Reading the interface of a minibinder for a YcfA family protein

Our target is a YcfA family protein from the Patescibacteria group: MPSREIKPRTLLKALLKAGFEIKRQRGSSHVFLERIRNSETRRTSISLHTRPLPFGTLRAILKQTGISEDELEDLL

Our starting design is a helical minibinder of 91 residues: SLREDVEALSDPSLSNPEVKAAMTEVYREVVALVEEYKRAGNPLAGELDEARQEFYVEYQTVQAVPDDGPKEERAEYVEAAVEVLLEALDQ

A model of the two together, with the target as the first chain:
């Protein structure tokens, strides 16, 4: 479990550092992210509200991206 | 129809378990339709398959929402999933 609550924009910045790119954005509030490395494609989406992400949502995104909790801490 | 099933995902009266089950059924239908398009040589197969993949991302996120959690948490992801499929089906 991550050591702190994480806001959506904080997670977005971490994913960009990890090599994800914004693939498309729906309106002002929802971004789709993709990373392609060595023929592996990882995709996720983030709803850009201001409240911290619920832990279940955060865990789903980490699973989709393949980023471990330790890696996330290093990217924050 | 698939379109009707997709549109039904937006019903605000659905409980979280109901939305999760409905999205599972929609996903199965979309997978089957992509396979049908590929077998038929339908030129829209690639676009539908990409929409299927984007729907799957939202679907996995919604499945992680607690059954007794706030509807607001899943609503934004459900809306994104509906939009992706409806856009592909409107081709």
């Amino acid at each position: 479990m991550p050591s702190r609550e994480i806001k959506p924009r904080t997670l977005l910045k971490a994913l960009l550092k990890a090599g994800f790119e914004i693939k498309r954005q729906r309106g002002s509030s929802h971004v789709f992210l993709e990373r392609i490395r060595n023929s592996e494609t990882r995709r996720t989406s983030i709803s850009l509200h201001t409240r911290p992400l619920p832990f279940g949502t955060l865990r789903a995104i980490l699973k989709q991206t393949g980023i471990s909790e330790d890696e996330l801490e290093d990217l924050l | 129809s698939l379109r009707e099933d997709v549109e039904a995902l937006s019903d605000p009266s659905l409980s979280n378990p109901e939305v999760k089950a409905a999205m599972t059924e929609v996903y199965r239908e979309v997978v089957a339709l992509v396979e049908e398009y590929k077998r038929a040589g339908n030129p829209l197969a690639g676009e539908l398959d990409e929409a299927r993949q984007e729907f799957y991302v939202e679907y996995q996120t919604v499945q992680a929402v607690p059954d007794d959690g706030p509807k607001e948490e899943r609503a934004e992801y459900v809306e994104a999933a509906v939009e992706v499929l409806l856009e592909a089906l409107d081709q």

The site centres on the target's strands, which present Arg24, Arg26, His30, Phe32 and the run from Arg43 to Ser47. A helix adds Thr57, Ala60 and Gln64, and a loop adds His49 and Pro54. The binder meets this largely polar, arginine-rich surface with its third and fourth helices.

Every structure and outcome here is a model's prediction, and none has been tested in the lab. Each trial makes one or two swaps in the current lead, the best design so far.

Trial 1. We begin with Y77A. The binder's Tyr77, on helix 4, rests against the target's His30, Ser47 and Thr57 and hydrogen-bonds to the Ser47 backbone. If I had to sum up the prediction in a word, it'd be worse, and by a lot. The model cannot place this variant with confidence, plausibly because a methyl group is too short to fill that part of the interface.

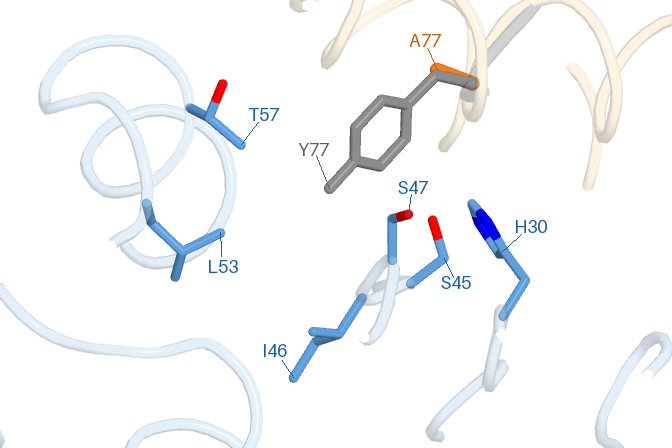
Y77A laid onto the earlier design's pose, with the old side chain gray, the new one orange, and target residues including His30, Ser47 and Thr57 blue. Each close-up shows one of several predicted models, with close polar atoms joined by dashes; some don't hold up in repeat predictions, and the text doesn't count them.

Trial 2. Y77E replaces the same tyrosine, beside the target's His30, Ser47 and Thr57, with an acid. Following this swap, the binder is expected to bind far less tightly than the current lead. No reliable pose emerges. A charged carboxylate is costly to shield from water and cannot donate a hydrogen bond, which may be the trouble.

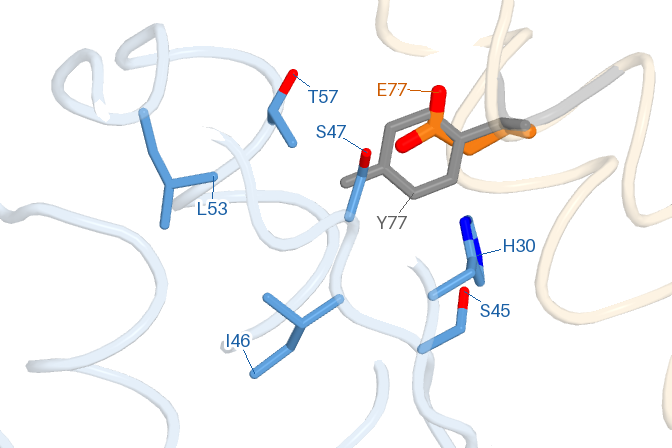
Y77E laid onto the earlier pose, beside target His30, Ser47 and Thr57.

Trial 3. Consider E58W, on helix 3, where the binder's Glu58 hydrogen-bonds to the target's His30 and Ser45 and leans on Phe32. Relative to the current lead, predicted affinity is sharply lowered. The binding arrangement becomes uncertain, and my inference is that a bulky indole cannot reproduce the carboxylate's polar contacts.

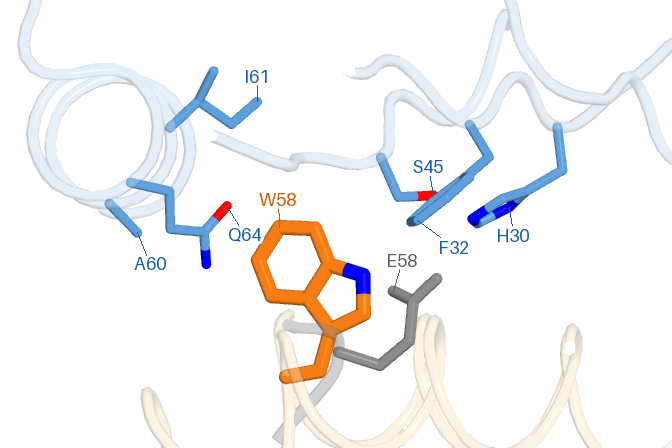
E58W, with target residues including His30, Phe32 and Ser45.

Trial 4. E76N+E83L changes two acids on helix 4. The binder's Glu76 touches and hydrogen-bonds to the target's Ser47, while Glu83 lies along the target's Arg26 in a salt bridge. Introduced into the binder, the pair gives a computed affinity that is badly compromised. There is no trustworthy pose to inspect. Losing negative charge opposite a basic surface could matter, but we cannot divide the blame.

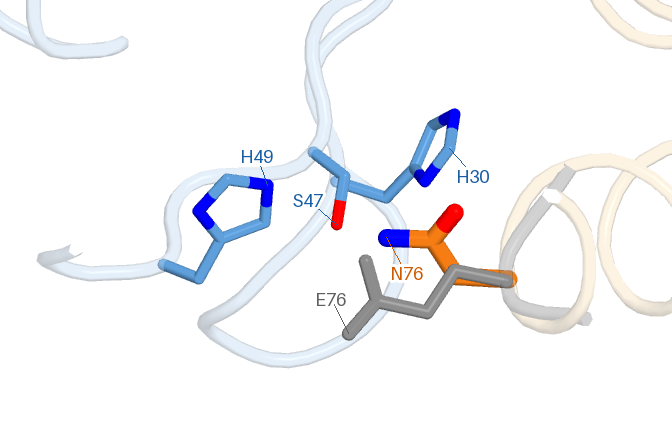
E76N laid onto the earlier pose, near target His30, Ser47 and His49.

Trial 5. Next comes E73S+E83Q. The binder's Glu73, also on helix 4, meets the target's Pro54 and hydrogen-bonds to Thr57, and Glu83 pairs with the target's Arg26. The prediction is a binder likely far looser than the current lead, with no settled position on the target. Glutamine keeps glutamate's length without its charge, and serine gives up both, so either swap might contribute.

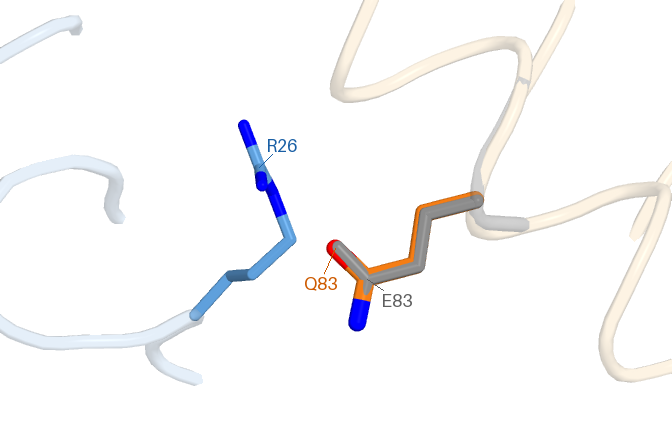
E83Q laid onto the earlier pose, opposite target Arg26.

Trial 6. V57A+A80T involves both helices. The binder's Val57, on helix 3, sits against the target's Arg43 and Thr44 and has a backbone hydrogen bond with Gln64. Ala80, on helix 4, touches the target's His30. In a word, the modelled result is worse, and markedly so. The model again fails to settle on a complex. Alanine may leave a gap, or branched threonine may crowd the histidine, and this trial cannot separate the two.

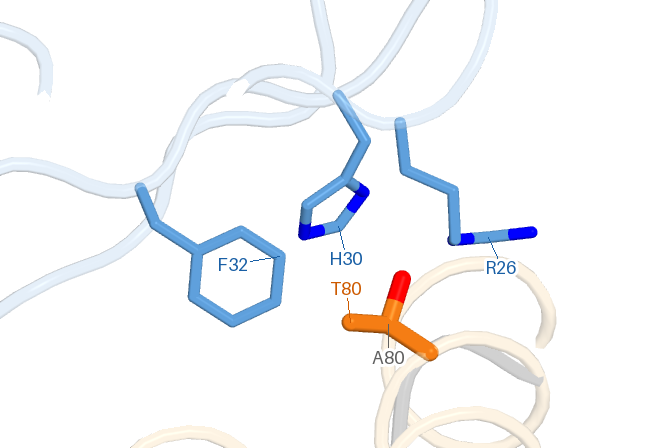
A80T laid onto the earlier pose, near target Arg26, His30 and Phe32.

Trial 7. V57G removes the binder side chain that lies against the target's Arg43 and Thr44. Following V57G, the binder is predicted to hold the target much less tightly. Its placement is unresolved. Glycine offers no side chain for packing and tends to destabilize helices, and both effects could be at work.

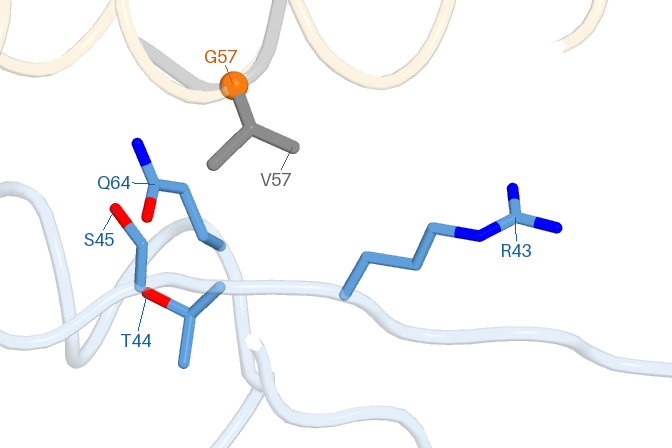
V57G laid onto the earlier pose, with target Arg43, Thr44, Ser45 and Gln64.

Trial 8. Consider E83N, which changes only the binder's salt-bridge partner for the target's Arg26. Relative to the current lead, still our starting design, computed affinity is greatly lowered, and no dependable pose appears. Leucine, glutamine and asparagine all remove this charge, and all appear in poor variants. Only asparagine is tested alone, but the pattern suggests that the starting design relies on that salt bridge.

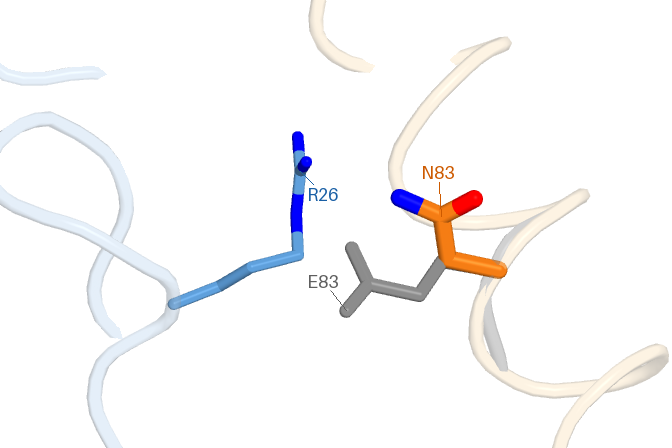
E83N laid onto the earlier pose, opposite target Arg26.

Trial 9. In E76D+A80S, we shorten the binder's acid that bonds to the target's Ser47 and add a hydroxyl to the alanine touching the target's His30. Together, these swaps give a predicted affinity that is improved, and both go forward in the current lead. Asp76 keeps its contact and hydrogen bond with Ser47, and Ser80 still touches His30. Elsewhere, the binder's Glu54 settles against the target's Arg24, while Glu83 loses its close packing with Arg26. A shorter acid may make the same bond with less flexibility to give up, though neither swap is isolated here.

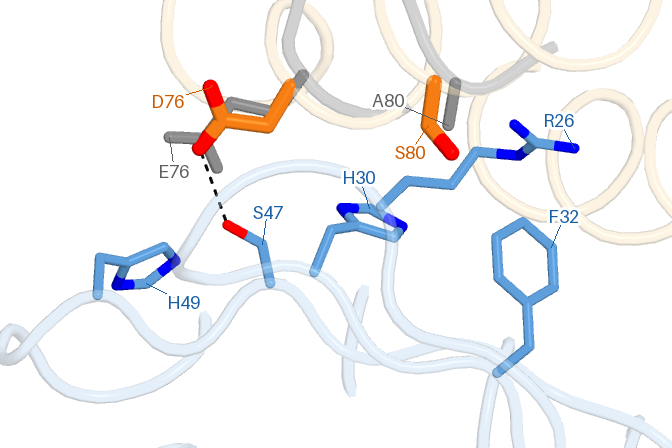
E76D+A80S, with target Arg26, His30, Phe32, Ser47 and His49.

Trial 10. Now take A64S+Y77Q. The binder's Ala64, on helix 3, only grazes the target's Gly56 and Ala60, while Tyr77 contacts the target's His30, Ser47 and Thr57. The modelled outcome is a binder likely on par with the current lead, so neither swap is kept. Ser64 just brushes Ala60, and Gln77 just brushes Thr57. The binder's Glu73 gains a backbone hydrogen bond with Thr57, and Asp76 trades its bond to Ser47 for one to His49. Its Glu58 loses the bond to His30, and Glu54 its packing with Arg24. So an aromatic ring at 77 is not indispensable in this background. Perhaps a long, neutral, polar side chain is tolerable, but the contacts don't explain why so much change costs so little.

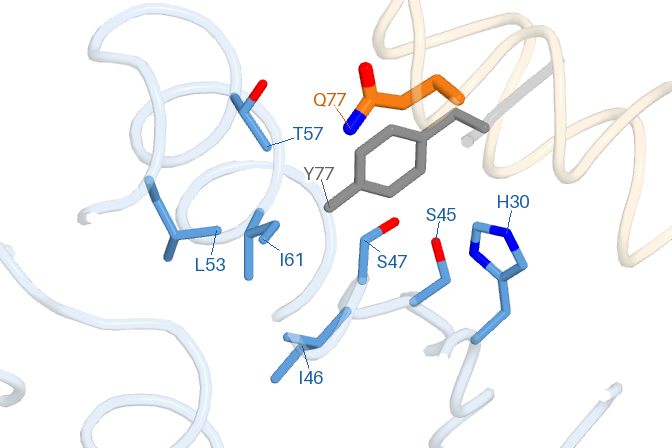
Y77Q, with target residues including His30, Ser47 and Thr57.

Trial 11. E58F puts a phenyl ring where the binder's glutamate hydrogen-bonds to the target's His30 and Ser45. If I had to sum up this prediction in two words, they'd be much worse. Phe58 fits against His30, Phe32 and Ser45 but makes neither bond. The binder's Val57 gains contact with Phe32 and its Ser80 bonds to His30, while Tyr77 loses its bond to the Ser47 backbone and Glu87 its salt bridge with Arg24. Added packing apparently cannot repay the lost polar contacts.

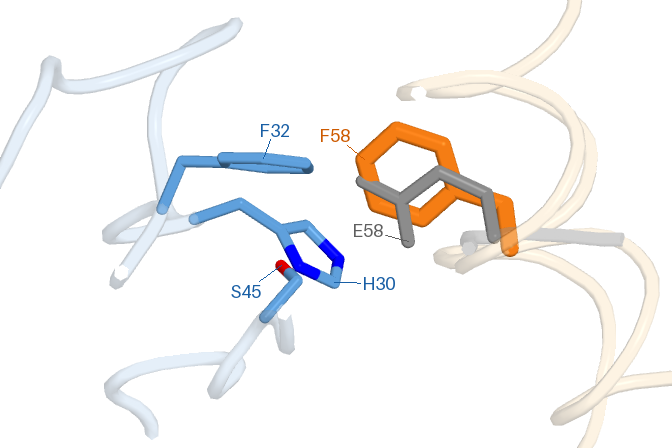
E58F, facing target His30, Phe32 and Ser45.

Trial 12. V84T alters a valine on helix 4 that rests against the target's Arg26. Following V84T, the binder is predicted to bind far more tightly, and it becomes the current lead. Thr84 now hydrogen-bonds to Arg26. The binder's Gln60 also gains a bond to the target's Gln64, although Glu54 loses its packing with Arg24. Threonine is nearly valine's shape with a hydroxyl in place of a methyl, so it probably gives the arginine a polar partner without needing more room.

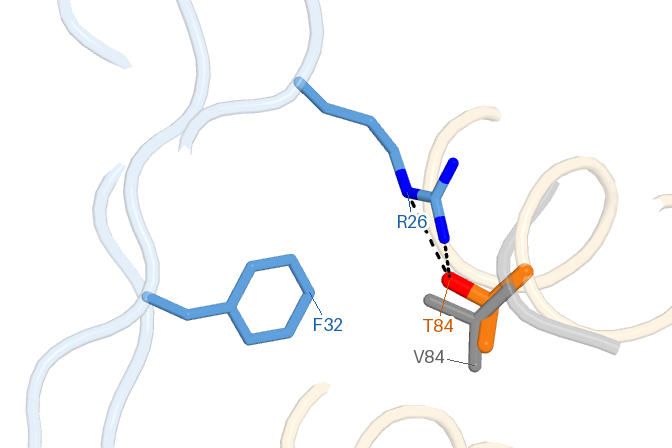
V84T, beside target Arg26 and Phe32.

Trial 13. Consider V57I. The binder's Val57 now lies against the target's Arg43, Thr44 and Ser45, with its backbone bond to Gln64. Relative to the current lead, predicted affinity is neither appreciably raised nor lowered, and valine stays. Ile57 keeps those contacts and reaches Phe32. The binder also gains a salt bridge from Glu50 to Arg43, packing from Glu54 to Arg24, and a hydrogen bond from Asp76 to His49. These extras bring no clear benefit, perhaps because valine already fills the space adequately.

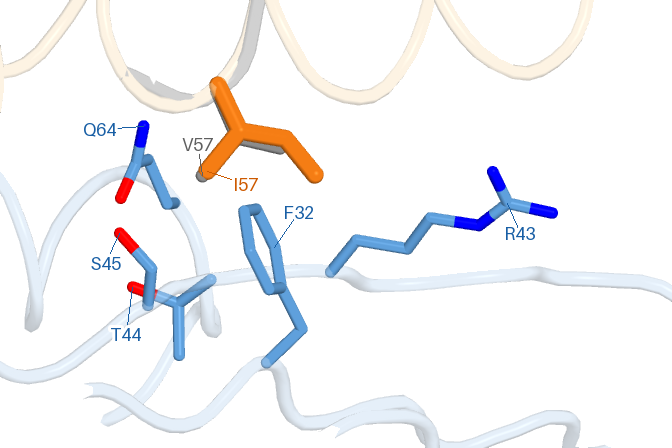
V57I, with target Phe32, Arg43, Thr44, Ser45 and Gln64.

Trial 14. S80A returns the binder's serine, which touches the target's His30, to alanine. Introduced into the current lead, it gives a modelled affinity that is improved, and we carry it forward. Ala80 contacts both Arg26 and His30. The binder's Glu54 regains its packing with Arg24, and Val57 shifts from Ser45 to Phe32, while Glu58 loses contact with Phe32 and Glu87 its salt bridge with Arg24. A small nonpolar group seems to suit this spot. That hints that Asp76 drives the gain in trial 9, though the background now includes Thr84.

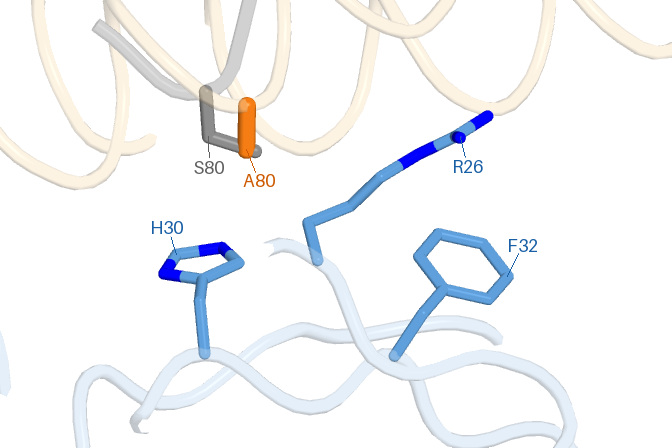
S80A, near target Arg26, His30 and Phe32.

Trial 15. V65F+E73L changes a binder loop valine that skims the target's Thr57 and the glutamate resting on the target's Pro54. The computed verdict is a binder likely much looser than the current lead. Phe65 still hardly reaches Thr57, and Leu73 makes only glancing contact with Pro54. New salt bridges from the binder's Glu50 and Glu54 to the target's Lys23 don't rescue it. Both swaps may leave hydrophobic surface exposed, and I can't assign the loss to either.

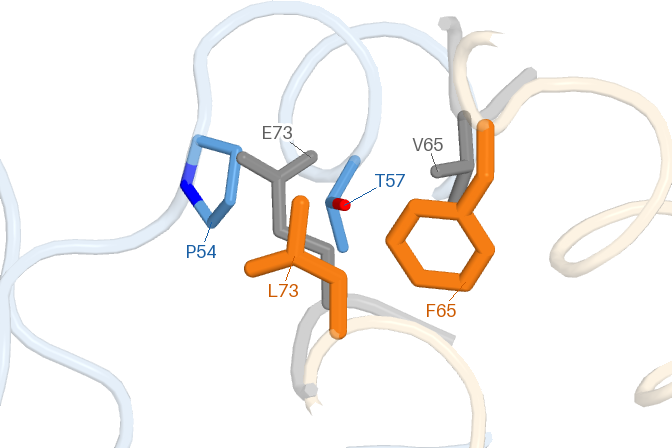
V65F+E73L, with target Pro54 and Thr57.

Trial 16. E58K reverses the charge of the binder residue that touches the target's His30 and hydrogen-bonds to it and to Ser45. My word for this prediction is worse, by a wide margin, and the current lead stands. The model finds no convincing complex. Lysine cannot accept hydrogen bonds as glutamate does, and it brings positive charge toward a basic surface. Taken with tryptophan and phenylalanine, this points to a need for the carboxylate.

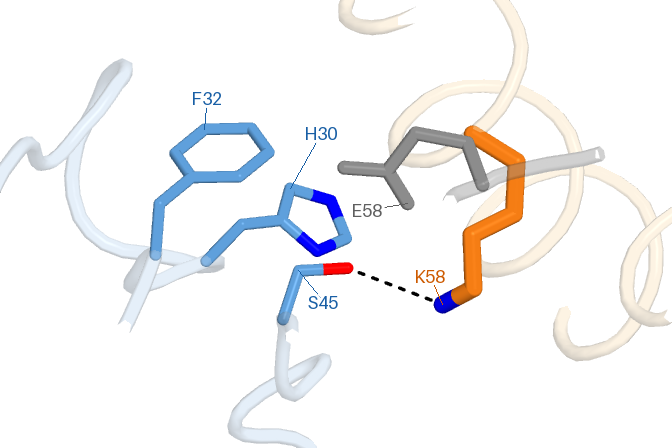
E58K, facing target His30, Phe32 and Ser45.

The best design overall comes from trial 14 and differs from the start by E76D+V84T. It is predicted to bind far better than the start, with a confidently modelled interface. Here is its sequence: SLREDVEALSDPSLSNPEVKAAMTEVYREVVALVEEYKRAGNPLAGELDEARQEFYVEYQTVQAVPDDGPKEERADYVEAAVETLLEALDQ

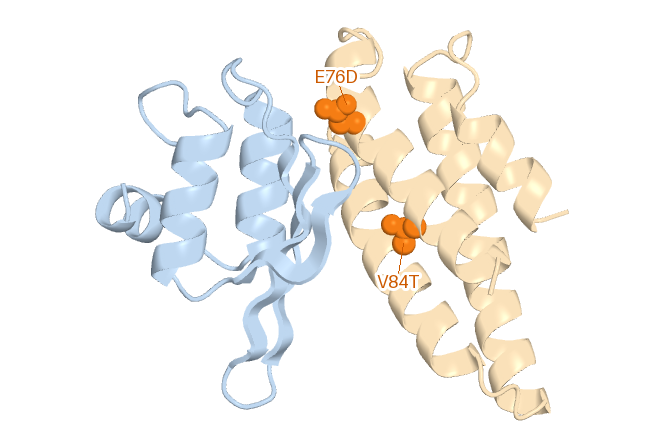
The final complex, with the target pale blue, the binder pale orange, and the changed side chains, Asp76 and Thr84, as orange spheres.

So what does this target want? On the binder's helix 3, the predictions favor glutamate at 58, bonding to the target's His30 and Ser45, and valine or isoleucine at 57, against Phe32, Arg43 and Thr44. Around them, the binder's Gln53 meets Arg43, Glu54 pairs with Arg24, and Gln60 and Thr61 bond to Gln64, though no trial varies those positions.

On helix 4, they favor threonine at 84 for the target's Arg26, alanine at 80 against His30, and probably aspartate at 76 for Ser47. Tyrosine serves well at 77, with glutamine tolerated in one paired swap. The binder's Glu73 and Glu83 look worth keeping, although Glu73 is only ever changed in pairs, and in the final model it is Glu87 that forms the salt bridge with Arg26.

The predictions argue against aromatic or positive residues at 58, glycine at 57, alanine or glutamate at 77, and stripping acids from helix 4. Above all, they favor well-placed polar partners and compact packing over added hydrophobic bulk.